# A helical minibinder against ribosomal protein uL23

A lone tryptophan marks one end of the binding site on the target, the bacterial large ribosomal subunit protein uL23. It sits on a helix with several hydrophobic neighbours, beside strands that mix polar and nonpolar side chains. The binder, 89 residues long, meets this surface mainly with its first and third helices.

Target sequence: MEVIIKPIVTERMTWLGDALNRYGFIVDKRANKIEIKKAVEEMYSVSVTEVNTMVYGGKLKTRYTKGGIINGRTNSFKKAIVTLAEGDKIDFFSNI

Starting binder: SNEDENLTPEERERSRFIMFLWDSAESLFAIAEDLMEEGVSLAEIQRILRKRMDRVVAEAHRQFENPDRRELQRAFKVIDEYVERKAAQ

The predicted pose of the binder on its target:
């Protein structure tokens, strides 16, 4: 199981994250906080002090079909907000 | 998922608050960016955001027994600075 799917690196979320020493990730929805902490610490060589997660049902997506309007959703996902120990930072650009 | 069940009530409340804060900040950023794209003046964007930030504080008090106001204010300050910097460019 790939615990970390991708970091959230949009401009606004990166701006907020760098200011608060918190970093967002899209993670496997089956991953728990312990697995997420371990994966981030191993991947980025940092110490994680807090993990906060929420499962999202996906973005609501309206589709027109032969049978009518379907309020479907994109694939569900889990978002994790990871808080680092003092002095630790994640540099998304050092991982080629 | 089963291992998240070992969280204390305090840890669950903390996670709910952090996600509330993060989602609220994201919404505020999105509103600000939409208004900037529409050509709304900086002063009007700031007025709109202040009203929305007040609503976020009120909502935090309704949802959480002891919401961390310092974390809210810190996130709001980051958003204010972002908007001011983008407007200067």
């Amino acid at each position: 199981m790939e615990v970390i799917i991708k970091p959230i690196v949009t401009e606004r979320m990166t701006w907020l994250g760098d200011a608060l020493n918190r970093y967002g990730f899209i993670v496997d929805k089956r991953a728990n906080k312990i697995e997420i902490k371990k994966a981030v610490e191993e991947m980025y060589s940092v110490s994680v002090t807090e993990v906060n997660t929420m499962v999202y049902g996906g973005k609501l997506k309206t589709r027109y079909t032969k049978g009518g309007i379907i309020n479907g959703r994109t694939n569900s996902f889990k978002k994790a907000i990871v808080t680092l120990a003092e002095g630790d930072k994640i540099d998304f650009f050092s991982n080629i | 998922s089963n291992e998240d069940e070992n969280l204390t009530p305090e840890e669950r409340e903390r996670s709910r608050f952090i996600m509330f804060l993060w989602d609220s900040a994201e919404s505020l950023f999105a509103i600000a960016e939409d208004l900037m794209e529409e050509g709304v003046s900086l002063a009007e964007i700031q007025r709109i955001l202040r009203k929305r930030m007040d609503r976020v504080v009120a909502e935090a008090h309704r949802q959480f027994e002891n919401p961390d106001r310092r974390e809210l204010q810190r996130a709001f300050k980051v958003i204010d600075e972002y908007v001011e910097r983008k407007a200067a460019q």

Every structure and binding effect described here is predicted by computation, not measured. Each mutant is built from and compared with the current lead, initially the starting binder. Mutations are always in the binder.

## The central helix and its flanks

W22->Q in helix 1, with K86->Y in helix 3, is predicted to be tolerated but brings no gain. The tryptophan rests against target M13, L16, R22 and I81, whereas glutamine keeps only I81. Tyrosine 86 gives up a salt bridge to target E11 and merely grazes target W15. New contacts elsewhere, including binder A25 against target L16, may offset these losses. Neither mutation is kept.

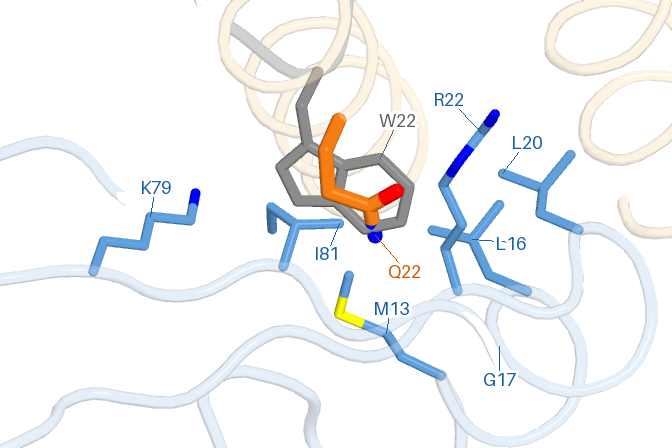
W22->Q near target M13, L16, R22 and I81, with the old side chain gray, the new one orange and target residues blue. Each close-up shows one of several predicted models, with close polar atoms joined by dashes; the text follows the consensus of the predictions, so the two can differ.

R14->H in helix 1 and A75->M in helix 3 leave the ranking about the same and are not retained. Histidine replaces a salt bridge to target E50 with a hydrogen bond, and removes a positive charge from beside target R22. Lost attraction and relieved repulsion may cancel. Methionine 75 hardly reaches the target.

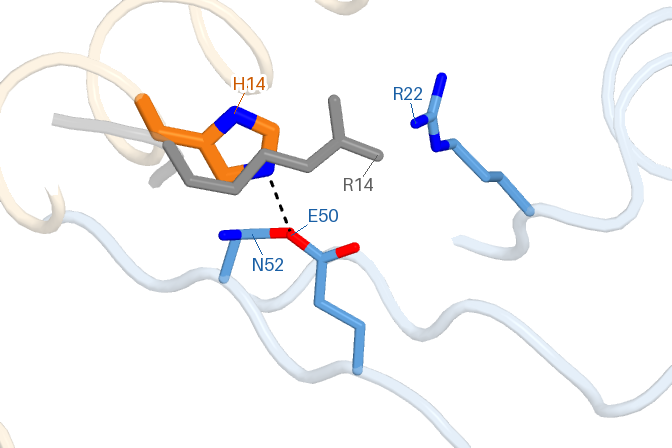
R14->H beside target R22, E50 and N52.

F29->M in helix 1, with V78->A in helix 3, is predicted to strengthen binding greatly. Methionine lies against target R12 and L16, as phenylalanine does. Alanine keeps a backbone hydrogen bond to target W15 but sheds valine's contacts with target L16 and A19. Meanwhile binder A25 reaches target L16, binder E26 pairs with target R12, and binder R74 bonds to the backbone of target L20. Less bulk may let both helices settle against the target, though neither mutation can be credited alone. This mutant becomes the current lead.

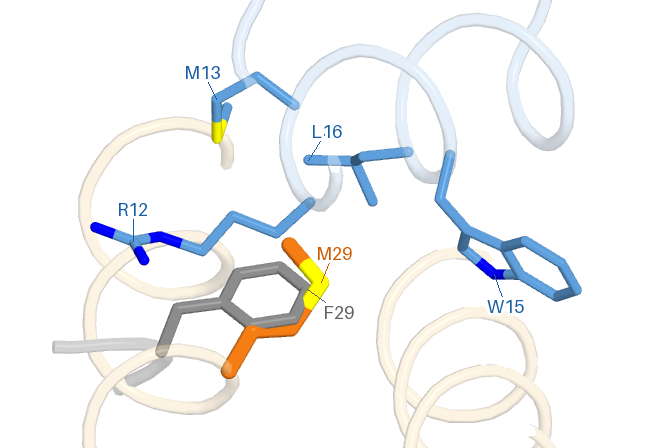
F29->M among target R12, M13, W15 and L16.

With S15->Y in helix 1, the design ranks far lower. Serine hydrogen-bonds to target N52 and the backbone of T53. Tyrosine trades both bonds for a hydrogen bond and packing with target K33, and binder M19 loses touch with target T53. The ring is probably too large to sit so close to the strand, and the mutation is dropped.

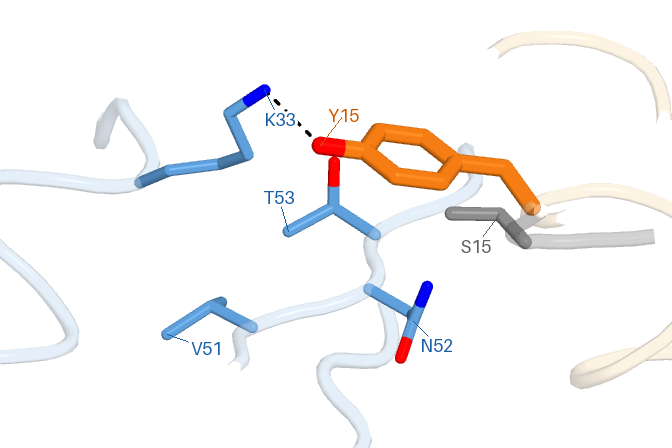
S15->Y near target K33, V51, N52 and T53.

A78->Y is predicted to be severely damaging. Tyrosine retains the backbone hydrogen bond and adds contact with target A19 and L20, while binder R74 shifts its hydrogen bond from the backbone of target L20 to that of A19. Both valine and tyrosine touch more of the target than alanine, yet appear in lower-ranked designs, which suggests that space here is tight. Alanine stays.

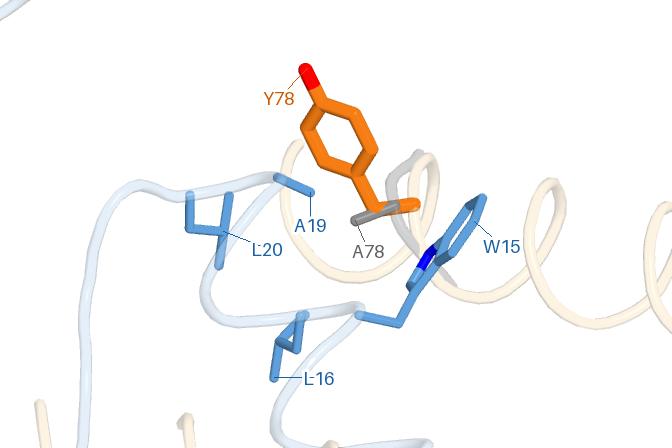
A78->Y facing target W15, L16, A19 and L20.

## The N-terminal loop and the target strands

L7->F, in the binder's N-terminal loop, makes little difference to predicted binding. Leucine leans on target K33, while phenylalanine finds no stable partner. A new hydrogen bond from binder S15 to that lysine may compensate. The current lead is unchanged.

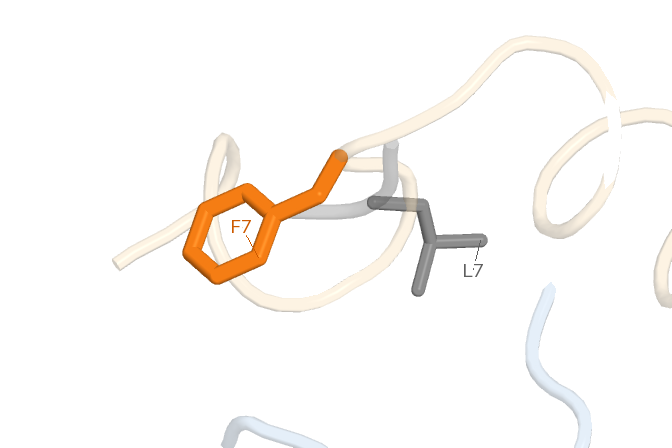
L7->F, with the old binder overlaid on the new pose and no target residue near enough to draw.

S1->R at the N terminus and E81->I in helix 3 are together predicted to weaken binding. Both original residues only brush the target. Arginine gains a salt bridge to target E35, and isoleucine settles against target W15. These apparently useful contacts do not explain the decline, and both mutations are discarded.

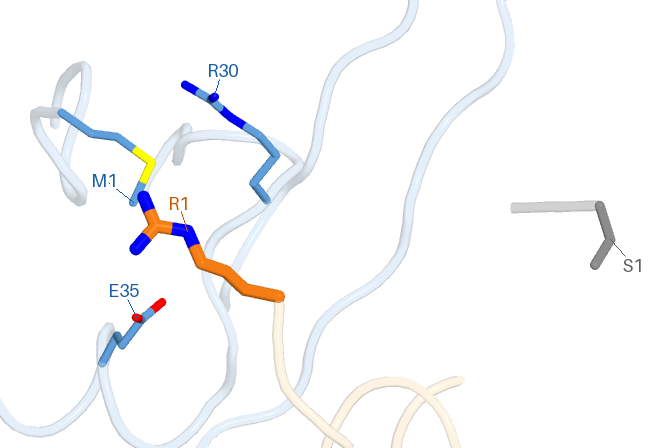
S1->R near target M1, R30 and E35, with the old binder overlaid on the new pose.

The helix 1 pair S15->D and M19->H ranks higher. Aspartate preserves serine's hydrogen bonds to target N52 and the T53 backbone, and adds a salt bridge to target K33. Histidine keeps methionine's contacts with target T53, M54, K79 and I81, and adds hydrogen bonds to target Y56 and the N52 backbone. Both seem to satisfy polar groups on the target without sacrificing packing, although their separate shares are unknown. Both pass into the current lead.

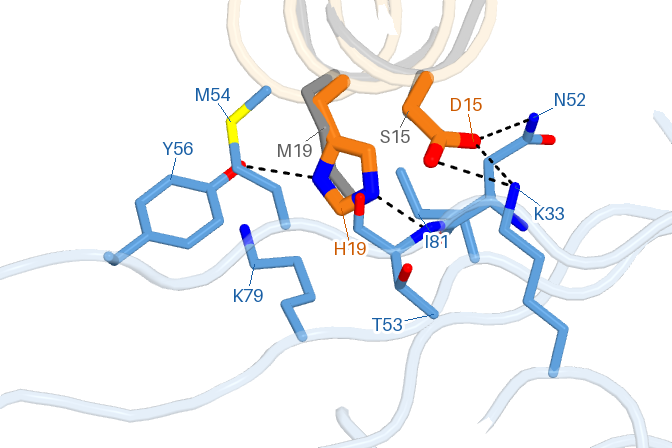
S15->D and M19->H among target K33, N52, T53, M54, Y56, K79 and I81.

## The charged rim

E33->D, further along helix 1, is predicted to be neutral and is not adopted. The shorter acid still forms a salt bridge with target R12, perhaps because the long arginine can adjust to either length.

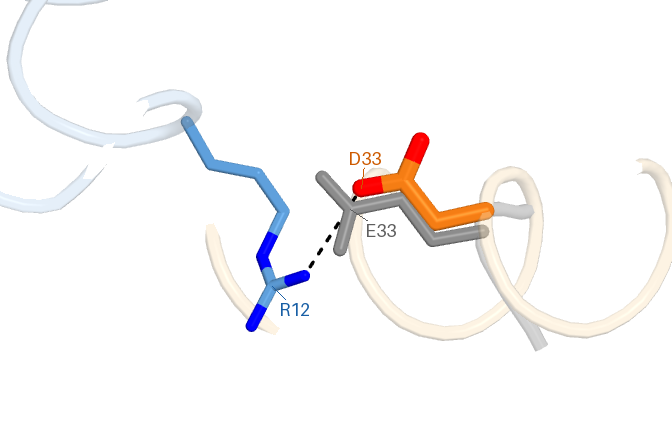
E33->D opposite target R12.

Lengthening a loop acid with D4->E also leaves the ranking about level. Aspartate touches target N32 and pairs with target K78. Glutamate keeps the N32 contact but exchanges the salt bridge for packing against target K33 and a hydrogen bond to its backbone. The trade appears even, and aspartate remains.

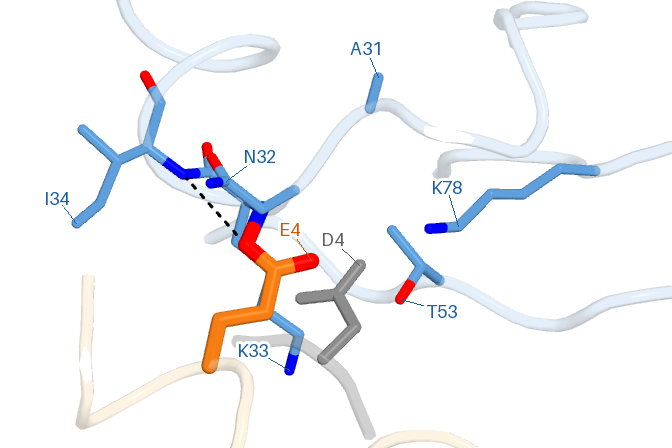
D4->E near target N32, K33 and K78, with the old binder overlaid on the new pose.

In helix 3, R74->V with A75->L is predicted to be tolerated, without advantage. Valine still touches target L20 but cannot make arginine's hydrogen bond to its backbone. Leucine 75 reaches target L16, so added hydrophobic contact may balance the lost bond. The current lead stands.

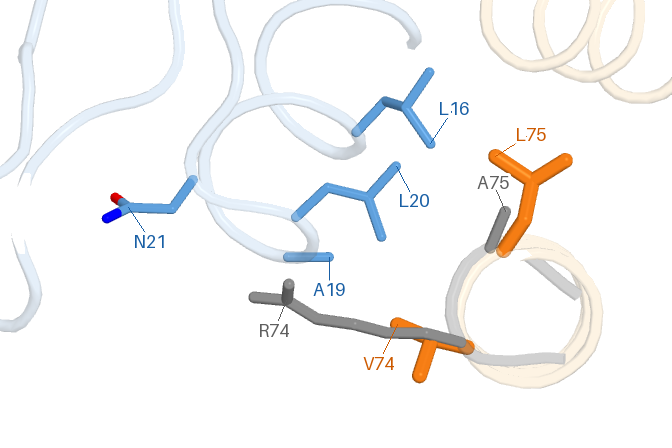
R74->V and A75->L beside target L16, A19, L20 and N21.

The mutant combining D23->N in helix 1 with R74->A ranks alongside the current lead and does not replace it. Asparagine retains the hydrogen bond to target Y56 but loses packing there, along with the salt bridge to target K79. Alanine scarcely reaches target L20. Neither original charge seems essential in this setting.

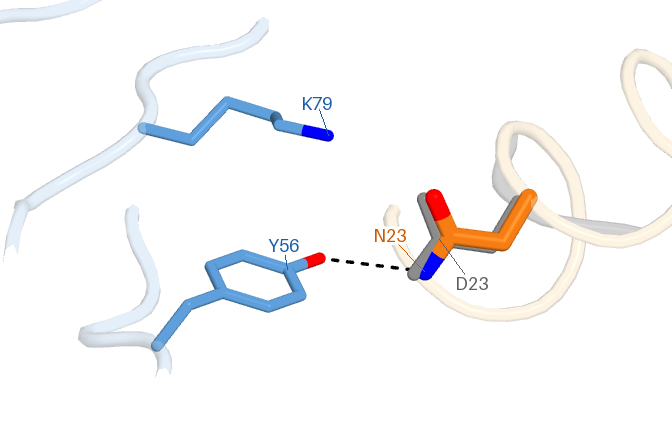
D23->N next to target Y56 and K79.

## From the target strands to the target helix

D15->Y is predicted to weaken binding. Tyrosine lies against target N52 and T53 and hydrogen-bonds to target K33 and the V51 backbone, but aspartate's salt bridge and its bonds to N52 and T53 disappear. Tyrosine thus trails both serine and aspartate here, suggesting that a short polar side chain suits the strand better. Aspartate is retained.

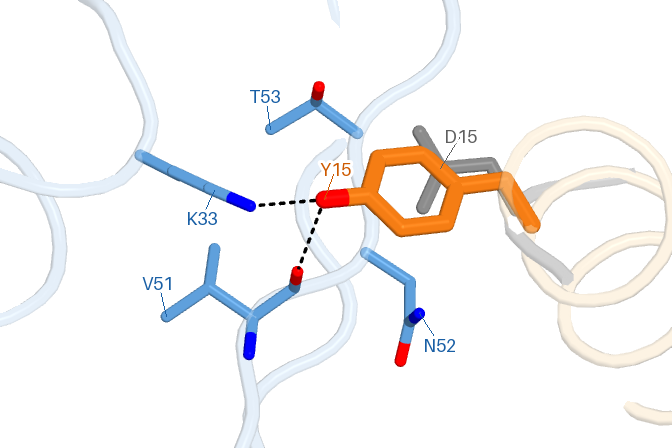
D15->Y against target K33, V51, N52 and T53.

R85->L in helix 3 has no clear effect on predicted binding and is not kept. Either side chain rests on target W15, so the nonpolar part of arginine may matter more here than its charge.

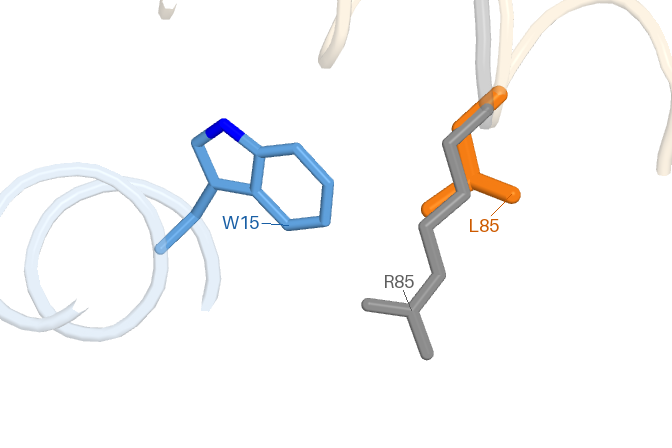
R85->L alongside target W15.

Together, I18->N and A25->W in helix 1 rank far lower. Isoleucine contacts target N52 and I81; asparagine gains a hydrogen bond to N52 but loses I81. Tryptophan 25 touches target L16, which alanine already reaches, and binder H19 loses its hydrogen bond to target Y56. Lost hydrophobic packing, crowding or both could be responsible. Neither mutation goes forward.

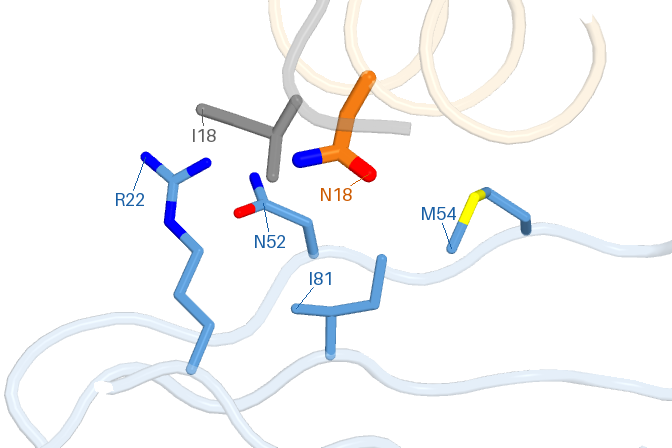
I18->N among target R22, N52, M54 and I81.

W22->M is predicted to be advantageous. Methionine holds on to target L16, R22 and I81 while giving up target M13 and Y23. Binder E26 switches its salt bridge from target R12 to K79, and binder Y82 gains contact with target E11. Since glutamine is also tolerated in an earlier pair, the large ring seems dispensable, and a flexible hydrophobic chain may fit better between the target's helix and strands. The mutation joins the current lead.

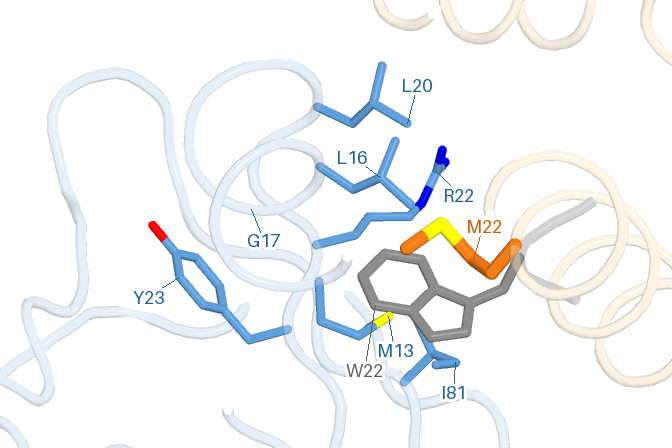
W22->M surrounded by target M13, L16, R22, Y23 and I81.

H19->Y with K86->R is predicted to weaken binding sharply. Arginine preserves the salt bridge to target E11. Tyrosine keeps contact with target M54, Y56 and K79, but loses both of histidine's hydrogen bonds and its packing against target N52, T53 and I81. Binder D23 also parts from target Y56 and K79. These losses point to a poor fit at position 19, although the pair does not isolate it. Both mutations are rejected.

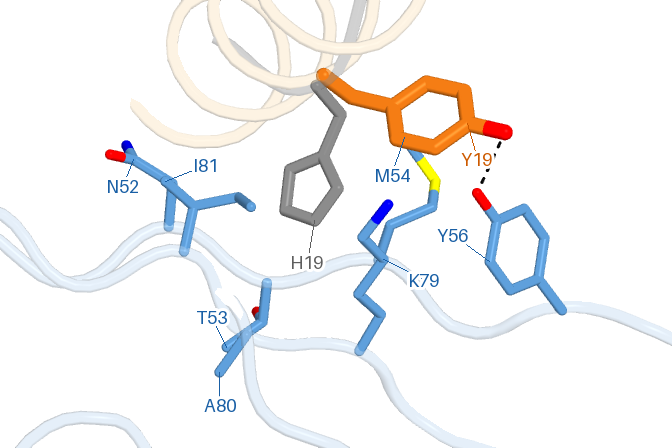
H19->Y near target N52, T53, M54, Y56, K79 and I81.

## The interface as a whole

The best design of the series carries S15->D, M19->H, W22->M, F29->M and V78->A. It ranks far higher than the starting binder, and its interface is predicted with confidence.

Final binder: SNEDENLTPEERERDRFIHFLMDSAESLMAIAEDLMEEGVSLAEIQRILRKRMDRVVAEAHRQFENPDRRELQRAFKAIDEYVERKAAQ

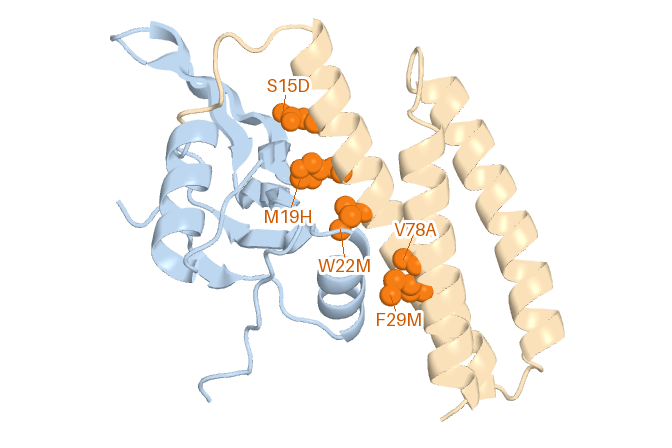
The whole final complex, with the target pale blue, the binder pale orange and side chains that differ from the start as orange spheres.

Along the target strands, the predictions favor a short polar residue at binder position 15 and a side chain that both packs and hydrogen-bonds at 19. Aspartate and histidine do best, as a pair, engaging target K33, N52, T53 and Y56. Toward the target helix, they favor moderately sized hydrophobic residues: binder I18, M22 and M29 together cover target I81 and L16, with small alanines at 25 and 78. Binder Y82 and R85 lie against target W15, and leucine serves about as well at 85.

The rim and the loop positions 4 and 7 appear more forgiving. The choices to avoid are tyrosine at 15 or 78 and, on the less certain evidence of paired mutations, tyrosine at 19, asparagine at 18 with tryptophan at 25, and arginine at 1 with isoleucine at 81. Across this site, the predictions favor side chains that fit the available space and match nearby polar groups over larger ones that simply touch more of the target.